The target was a UTRA domain-containing protein from Bacillales. Its binding site ran across several strands and their adjoining loops, mixing hydrophobic side chains with polar and charged ones.

The target sequence was: MRLLKLLQIYEVDGITPKHRSERFDFDEIQGQTFREMNPTEVGSPMILSGIHRYIPFKTTRVQAIDQDGLDFRVLTRNTIYHFEVYTDRKAT

The starting design, a 65-residue minibinder, was: QFDYAKPYSPEVEKLAQKIFKKLYDRMEEEGIVSGDEDDTGSQEEVKLLVKIYYSILRVVEEVLQ

Modelled complex:
């Protein structure tokens, strides 16, 4: 089972940490581990569910993906998400 | 209501993800879910999507047992 730990959230500049928008507190999801409800691919949103507590999270359509080893970076319309990928045969 | 920490086999997870993807795309085509809006989106919509996904997981697990 593939899991994504959300390490950091950035504005689209890839440098400025993003903490809050008008409707959502991004600090609620930072550091959390998620199950992907659909494959992460360009043209589709990420739709994620927290595995340790109920945290629903959906992005705008993915515009770009960059995976370098376990580092998984996803660009959406307004945000860059930096995940760490875990492959865990035990769902923890 | 759902056990979000419950482990599911990779087989169940892969099939559930495939079903959810097809369902999501259909729902979007029919206007049942929002398209490309802000990342924060509608929290009520995302909560519904999570419930749908876990319902799919349970059904797939039952069918494959």
């Amino acid at each position: 089972m593939r899991l994504l730990k959300l390490l950091q959230i950035y504005e689209v500049d890839g440098i400025t940490p993003k903490h809050r928008s008008e409707r959502f507190d991004f600090d609620e999801i930072q550091g959390q581990t998620f199950r992907e409800m659909n494959p992460t691919e360009v043209g589709s949103p990420m739709i994620l569910s927290g595995i340790h507590r109920y945290i629903p999270f959906k992005t705008t359509r993915v515009q770009a993906i960059d995976q370098d080893g376990l580092d998984f970076r996803v660009l959406t319309r307004n945000t860059i998400y930096h995940f760490e990928v875990y492959t865990d045969r035990k769902a923890t | 209501q759902f056990d979000y920490a419950k482990p599911y086999s990779p087989e169940v997870e892969k099939l559930a993800q495939k079903i959810f993807k097809k369902l999501y795309d259909r729902m979007e085509e029919e206007g049942i879910v929002s398209g490309d809006e802000d990342d924060t989106g509608s929290q009520e919509e995302v909560k519904l999507l999570v419930k749908i996904y876990y319902s799919i997981l349970r059904v797939v697990e039952e069918v494959l047992q």

Every structure and every verdict on binding here came from computation, not from experiment.

The binder began with two helices lying against the target around Met37, Ile47 and Pro56. The loop between them reached the target's Thr60 and Arg77, while the N-terminal tail ran past the target's Arg35. Each variant was built on the best design so far, the working design, and compared with it.

The first variant, Glu37Asp + Tyr53Trp, was predicted to weaken binding. Asp37 formed a salt bridge with target Arg23, and the larger ring at 53 extended from target Met37 to Asn38 and Pro39. But the pose shifted, and the binder lost hydrogen bonds to target Arg35 and Glu36. Those losses may have outweighed the gains, though neither mutation could be blamed alone.

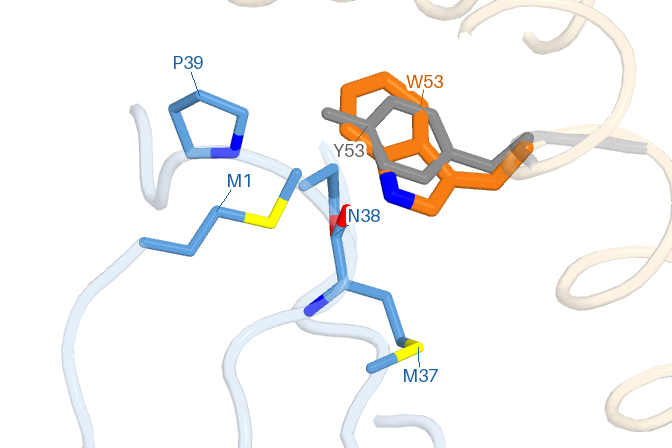
Tyr53Trp near target Met37, Asn38 and Pro39, with the old binder laid onto the new pose; in close-ups the old side chain is gray, the new one orange and target residues blue. Here and below, any dashes link polar atoms that lie close in one sampled model; some don't hold up in repeat predictions, and the text doesn't count them.

Thr40Phe left computed binding about the same. In the binder's connecting loop, threonine had rested against target Phe24 and Phe26. Phenylalanine also reached target Ile29 and Phe57 and made a backbone hydrogen bond with Lys58. The extra contact brought no clear benefit, and the mutation was set aside.

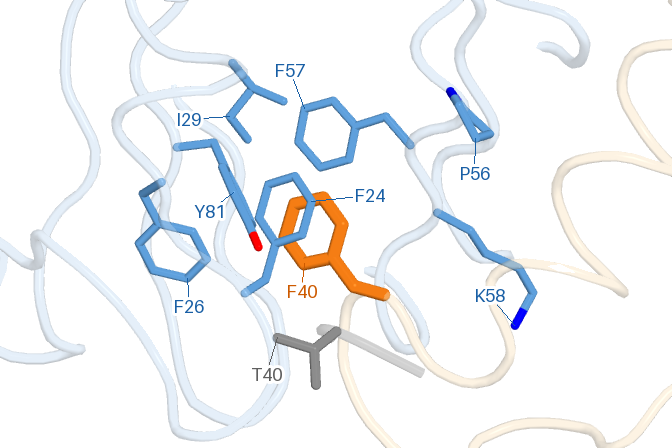
Thr40Phe among target Phe24, Phe26, Ile29 and Phe57.

With Asp36His, predicted affinity hardly moved. This loop aspartate had lain against target Thr60 and Arg61 and formed a salt bridge with Arg77. Histidine kept only the backbone hydrogen bond to Arg77, suggesting that the side-chain contacts added little overall. Aspartate stayed.

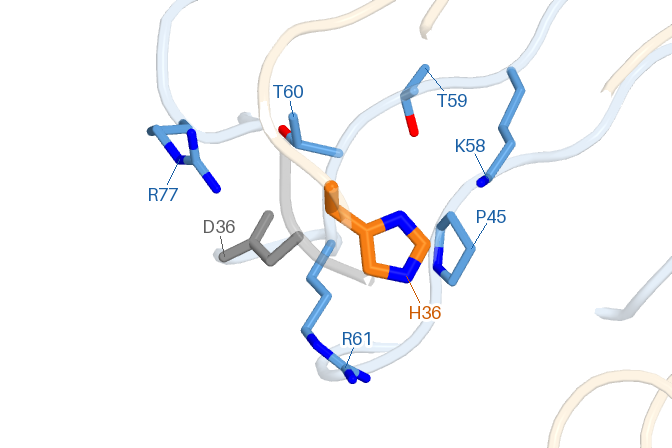
Asp36His beside target Thr60, Arg61 and Arg77.

Thr40Gly was computed to be favorable and entered the working design. Glycine gave up the packing against target Phe24 and Phe26 and bonded backbone to backbone with Lys58, while binder Asp38 gained contacts with target Glu22 and Arg23. Phenylalanine had made the same backbone bond without benefit, so glycine's flexibility or small size may have helped the loop settle.

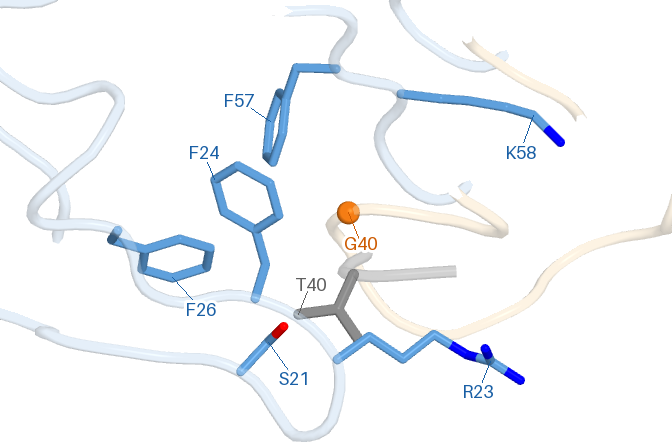
Thr40Gly with target Arg23, Phe24, Phe26 and Lys58.

Computed binding went up with Val46Leu, which was carried forward. From the second helix, both side chains touched target Pro56, Phe57 and Lys58, and the longer leucine perhaps filled that space better. Elsewhere, binder Gln43 gained a hydrogen bond to the target's Pro56 backbone, although binder Glu45 lost its salt bridge to target Lys58.

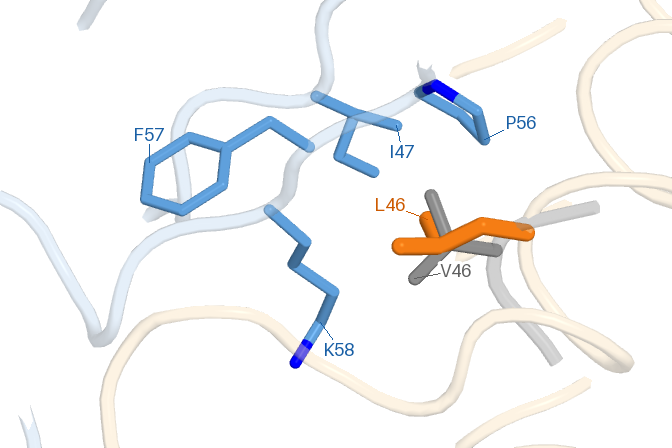
Val46Leu against target Pro56, Phe57 and Lys58.

Leu46Phe + Lys47His made predicted affinity fall sharply. Phenylalanine met the same target residues as leucine, and histidine added a hydrogen bond to target Tyr54, while binder Gln43 lost its bond to target Pro56. A rigid ring may have fitted poorly at 46, but the contacts did not explain so large a drop or single out either mutation.

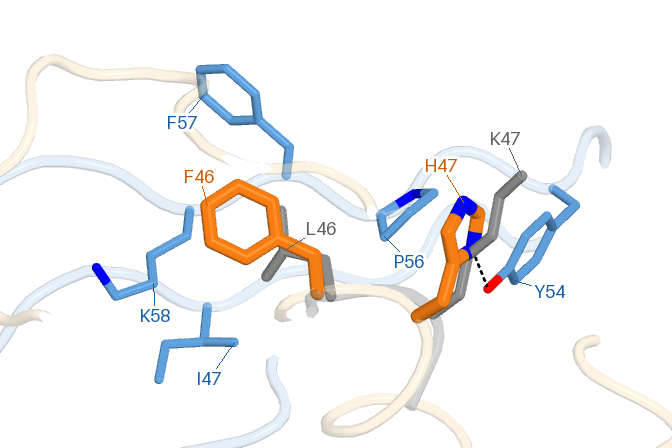
Leu46Phe + Lys47His near target Tyr54, Pro56, Phe57 and Lys58.

In the first helix, Phe20Val + Lys21Arg was computed to be unfavorable. Arginine kept the hydrogen bond to target Ser44 and added a salt bridge with Glu41. Valine still touched target Met37 but no longer reached Ile47. Lost hydrophobic packing was a plausible cause, though the two mutations were not separated.

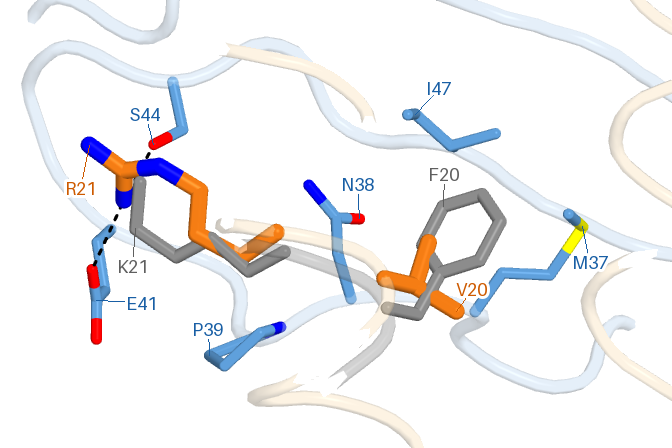
Phe20Val + Lys21Arg with target Met37, Glu41, Ser44 and Ile47.

Tyr8Met + Phe20Tyr was predicted to weaken binding greatly. Binder position 8 only grazed the target with either side chain. At 20, tyrosine touched target Met37 and Asn38 but left Ile47, perhaps because its hydroxyl was poorly suited to that nonpolar surface. The tail mutation could also have mattered, since neighboring Pro7 lost contact with target Met1.

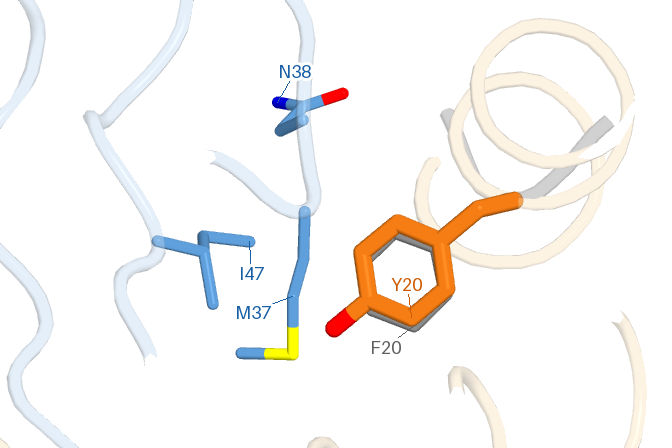
Phe20Tyr beside target Met37, Asn38 and Ile47.

With Lys6Met, computed binding went down. This tail residue held target Arg35 through a backbone hydrogen bond, which survived the change. Binder Pro7 came away from target Met1, and binder Tyr54 stopped packing against Arg35, so the cost may have been indirect.

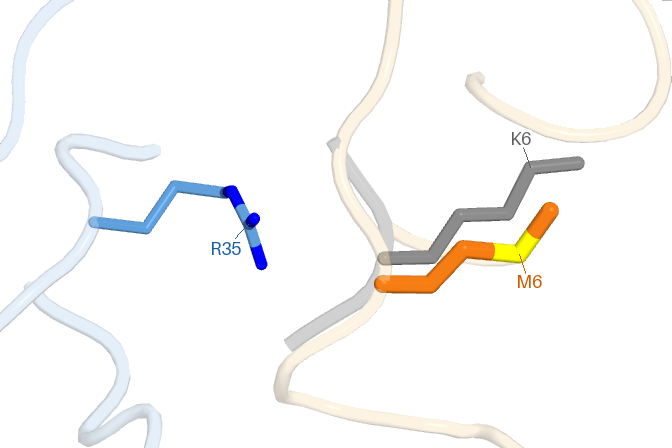
Lys6Met next to target Arg35.

Gln17Arg was computed to be roughly neutral and was not kept. From the first helix, glutamine had hydrogen-bonded to the backbone of target Glu36. Arginine lost that bond but lay along the target from Glu36 to Pro39, and its long side chain may have compensated through packing.

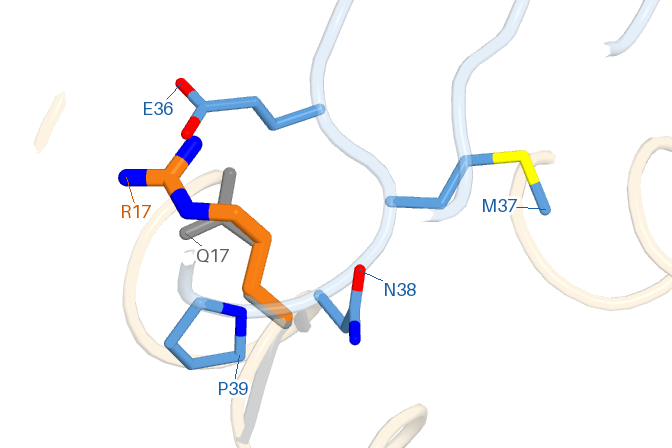
Gln17Arg along target Glu36, Met37, Asn38 and Pro39.

Predicted affinity fell with Asp39His. This loop aspartate had been the center of a hydrogen-bond network with target Thr60, Thr76, Thr79 and Tyr81. Histidine lost the network, instead touching target Phe24 and bonding to the Lys58 backbone. A compact carboxylate readily accepts hydrogen bonds from clustered hydroxyls, a role the bulkier ring apparently could not fill.

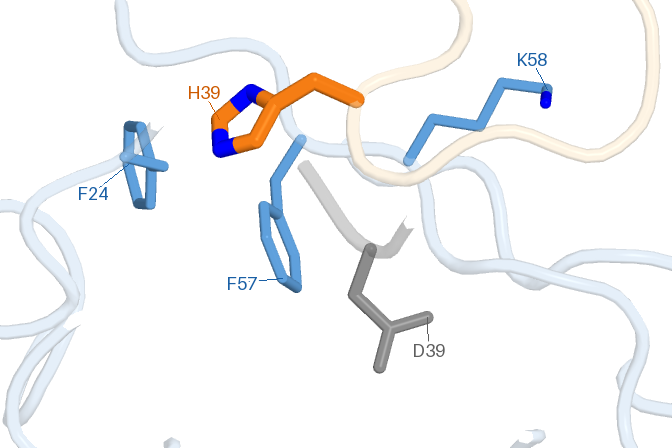
Asp39His near target Phe24, Phe57 and Lys58, with the old binder laid onto the new pose.

Asp36Asn made little difference to computed binding, and the working design stood. Asparagine preserved the contacts with target Thr60 and Arg61 and the backbone bond to Arg77, losing only the salt bridge. Like the earlier histidine, it suggested that a negative charge was dispensable here.

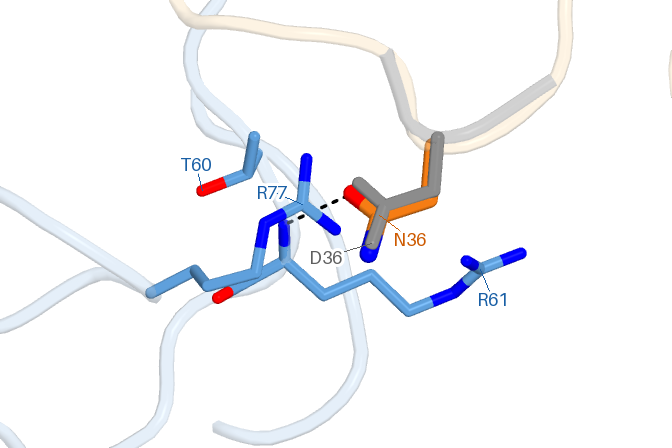
Asp36Asn with target Thr60, Arg61 and Arg77.

Lys21Asn was computed to be strongly unfavorable. Lysine had reached from the first helix to lie against target Pro39 and hydrogen-bond to Ser44. Asparagine may have been too short to span that gap, but the variant could not be placed reliably on the target, so its contacts were unknown.

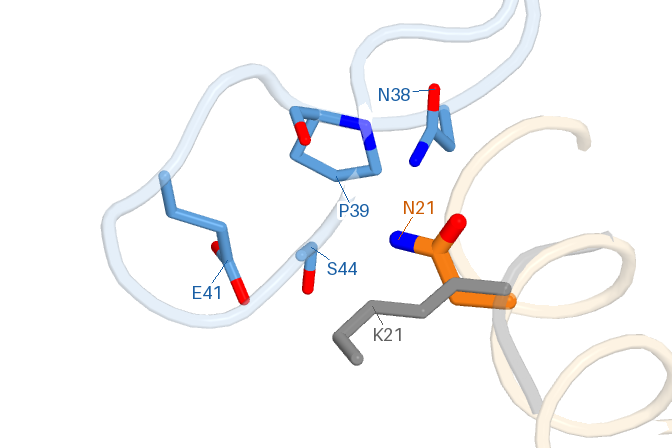
Lys21Asn, laid onto the earlier design's pose, near target Pro39, Glu41 and Ser44.

After Gln17Met, computed binding went down steeply. Methionine lost the hydrogen bond to target Glu36 and touched Pro39 and Glu41 in a shifted pose, while the binder's tail lost its backbone bonds to target Arg35. Arginine had given up the Glu36 bond without penalty, so the wider displacement seemed the likelier cause.

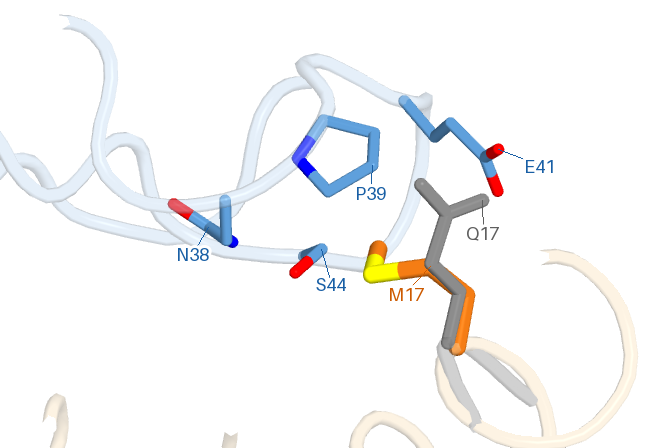
Gln17Met near target Pro39 and Glu41, with the old binder laid onto the new pose.

Pro7Phe + Leu46Val was predicted to weaken binding. In the tail, phenylalanine kept contact with target Met1 but not Arg89 or Ala91, while valine met the same target residues as leucine. Undoing the earlier gain at 46 probably contributed, leaving the effect of Pro7Phe uncertain.

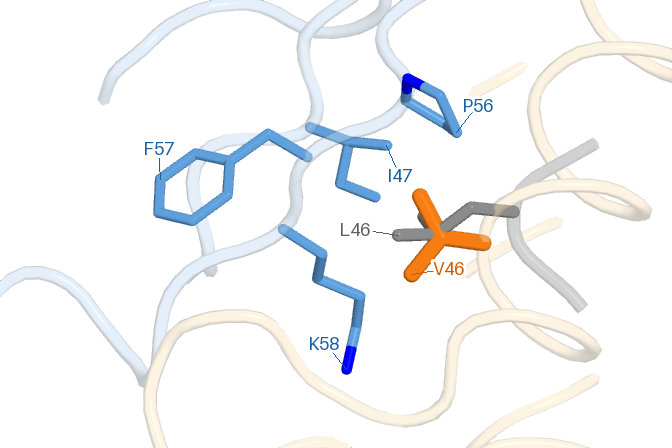
Leu46Val against target Pro56, Phe57 and Lys58.

Predicted affinity rose with Gln17His + Tyr53Phe, and both joined the working design. Histidine preserved the hydrogen bond to the target's Glu36 backbone and lay against Glu36, Met37 and Pro39. Phenylalanine kept tyrosine's contacts with target Arg35 and Met37, suggesting that the hydroxyl was unnecessary. Binder Glu45 also regained its salt bridge with target Lys58. The credit belonged to the pair, since neither mutation was tried alone.

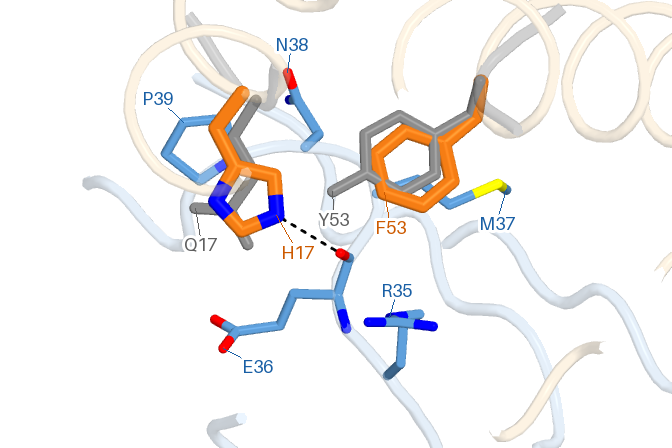
Gln17His + Tyr53Phe along target Arg35, Glu36, Met37 and Pro39.

Gly40Thr + Val50Ser was computed to be highly unfavorable. Threonine touched target Phe24 and Phe57 but lost glycine's backbone bond to Lys58. In the second helix, serine only brushed target Met37 and Tyr54, where valine had packed. Reversing an earlier gain and making a hydrophobic contact polar could both have contributed.

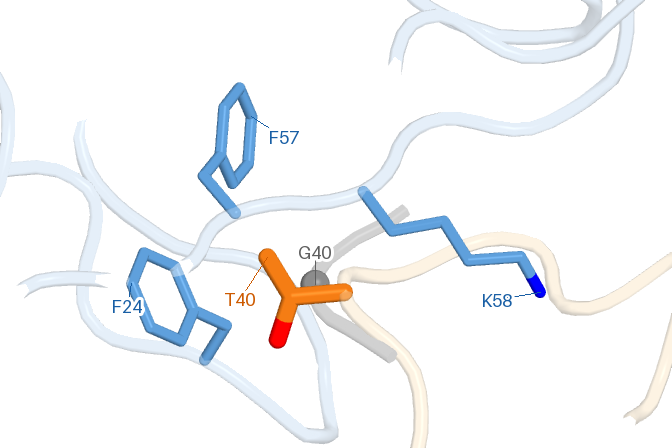
Gly40Thr beside target Phe24, Phe57 and Lys58.

With Tyr4Glu, predicted affinity fell a long way. The tail's tyrosine had spread over target Ile51, Arg53 and Tyr54. Glutamate kept the backbone bond to target Arg35 and still touched Ile51 and Tyr54, but lost Arg53. A charged carboxylate was probably a poor substitute for a broad ring on this surface.

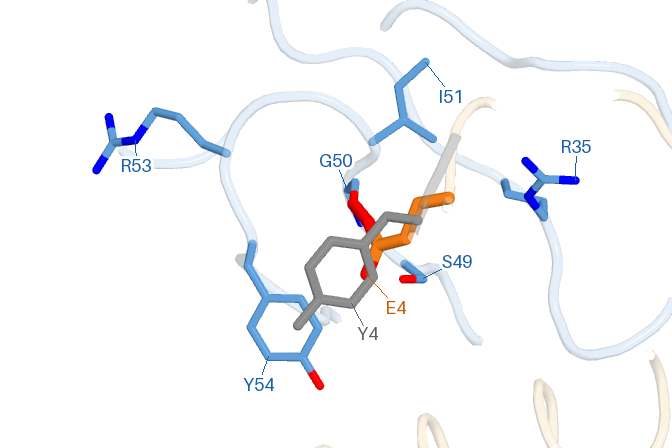
Tyr4Glu among target Arg35, Ile51, Arg53 and Tyr54.

Phe53Val was predicted to weaken binding severely. The ring had reached from the second helix to target Arg35 and Met37, whereas valine made no consistent contact. Binder His17 also lost its bond to target Glu36, and the tail shed some packing, suggesting that the ring helped support the surrounding interface.

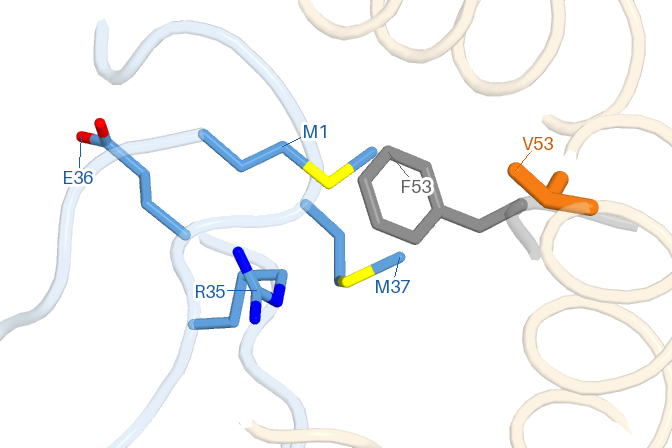
Phe53Val near target Arg35, Glu36 and Met37.

The best design overall therefore carried Thr40Gly + Val46Leu + Gln17His + Tyr53Phe. Its computed binding was far better than the starting design's, and its interface was predicted with confidence.

Its sequence was: QFDYAKPYSPEVEKLAHKIFKKLYDRMEEEGIVSGDEDDGGSQEELKLLVKIFYSILRVVEEVLQ

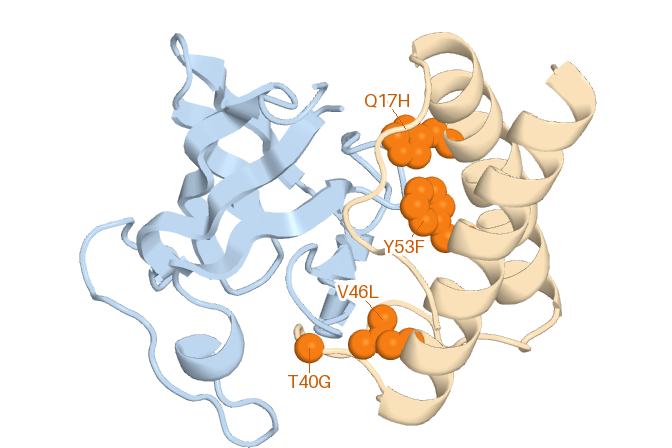
The whole final complex, with the target pale blue, the binder pale orange and the side chains that differ from the start as orange spheres.

So what did this target want from a binder? On the helices, the predictions favored hydrophobic side chains of the appropriate reach: Phe20 across target Met37 and Ile47, Phe53 against target Arg35 and Met37, Leu46 on target Pro56 and Phe57, and Val50 on target Met37 and Tyr54. Valine appeared too small at binder positions 46 and 53. Valine or tyrosine at 20, phenylalanine at 46, serine at 50 and tryptophan at 53 also looked best avoided, although each was tried only alongside another mutation.

Around that core, the predictions favored a side chain at binder position 17 that could stay along target Glu36 and Met37, as histidine, glutamine and arginine did and methionine did not. They preferred the long Lys21, reaching target Ser44, to a short asparagine. In the tail, they favored keeping the aromatic Tyr4 along with Lys6, both bonded through their backbones to target Arg35.

In the connecting loop, binder position 36 tolerated losing its charge, but its neighbors were more demanding. The predictions favored a small, flexible Gly40 against the backbone of target Lys58, and the carboxylate of Asp39 among the hydroxyls of the target's threonines and Tyr81.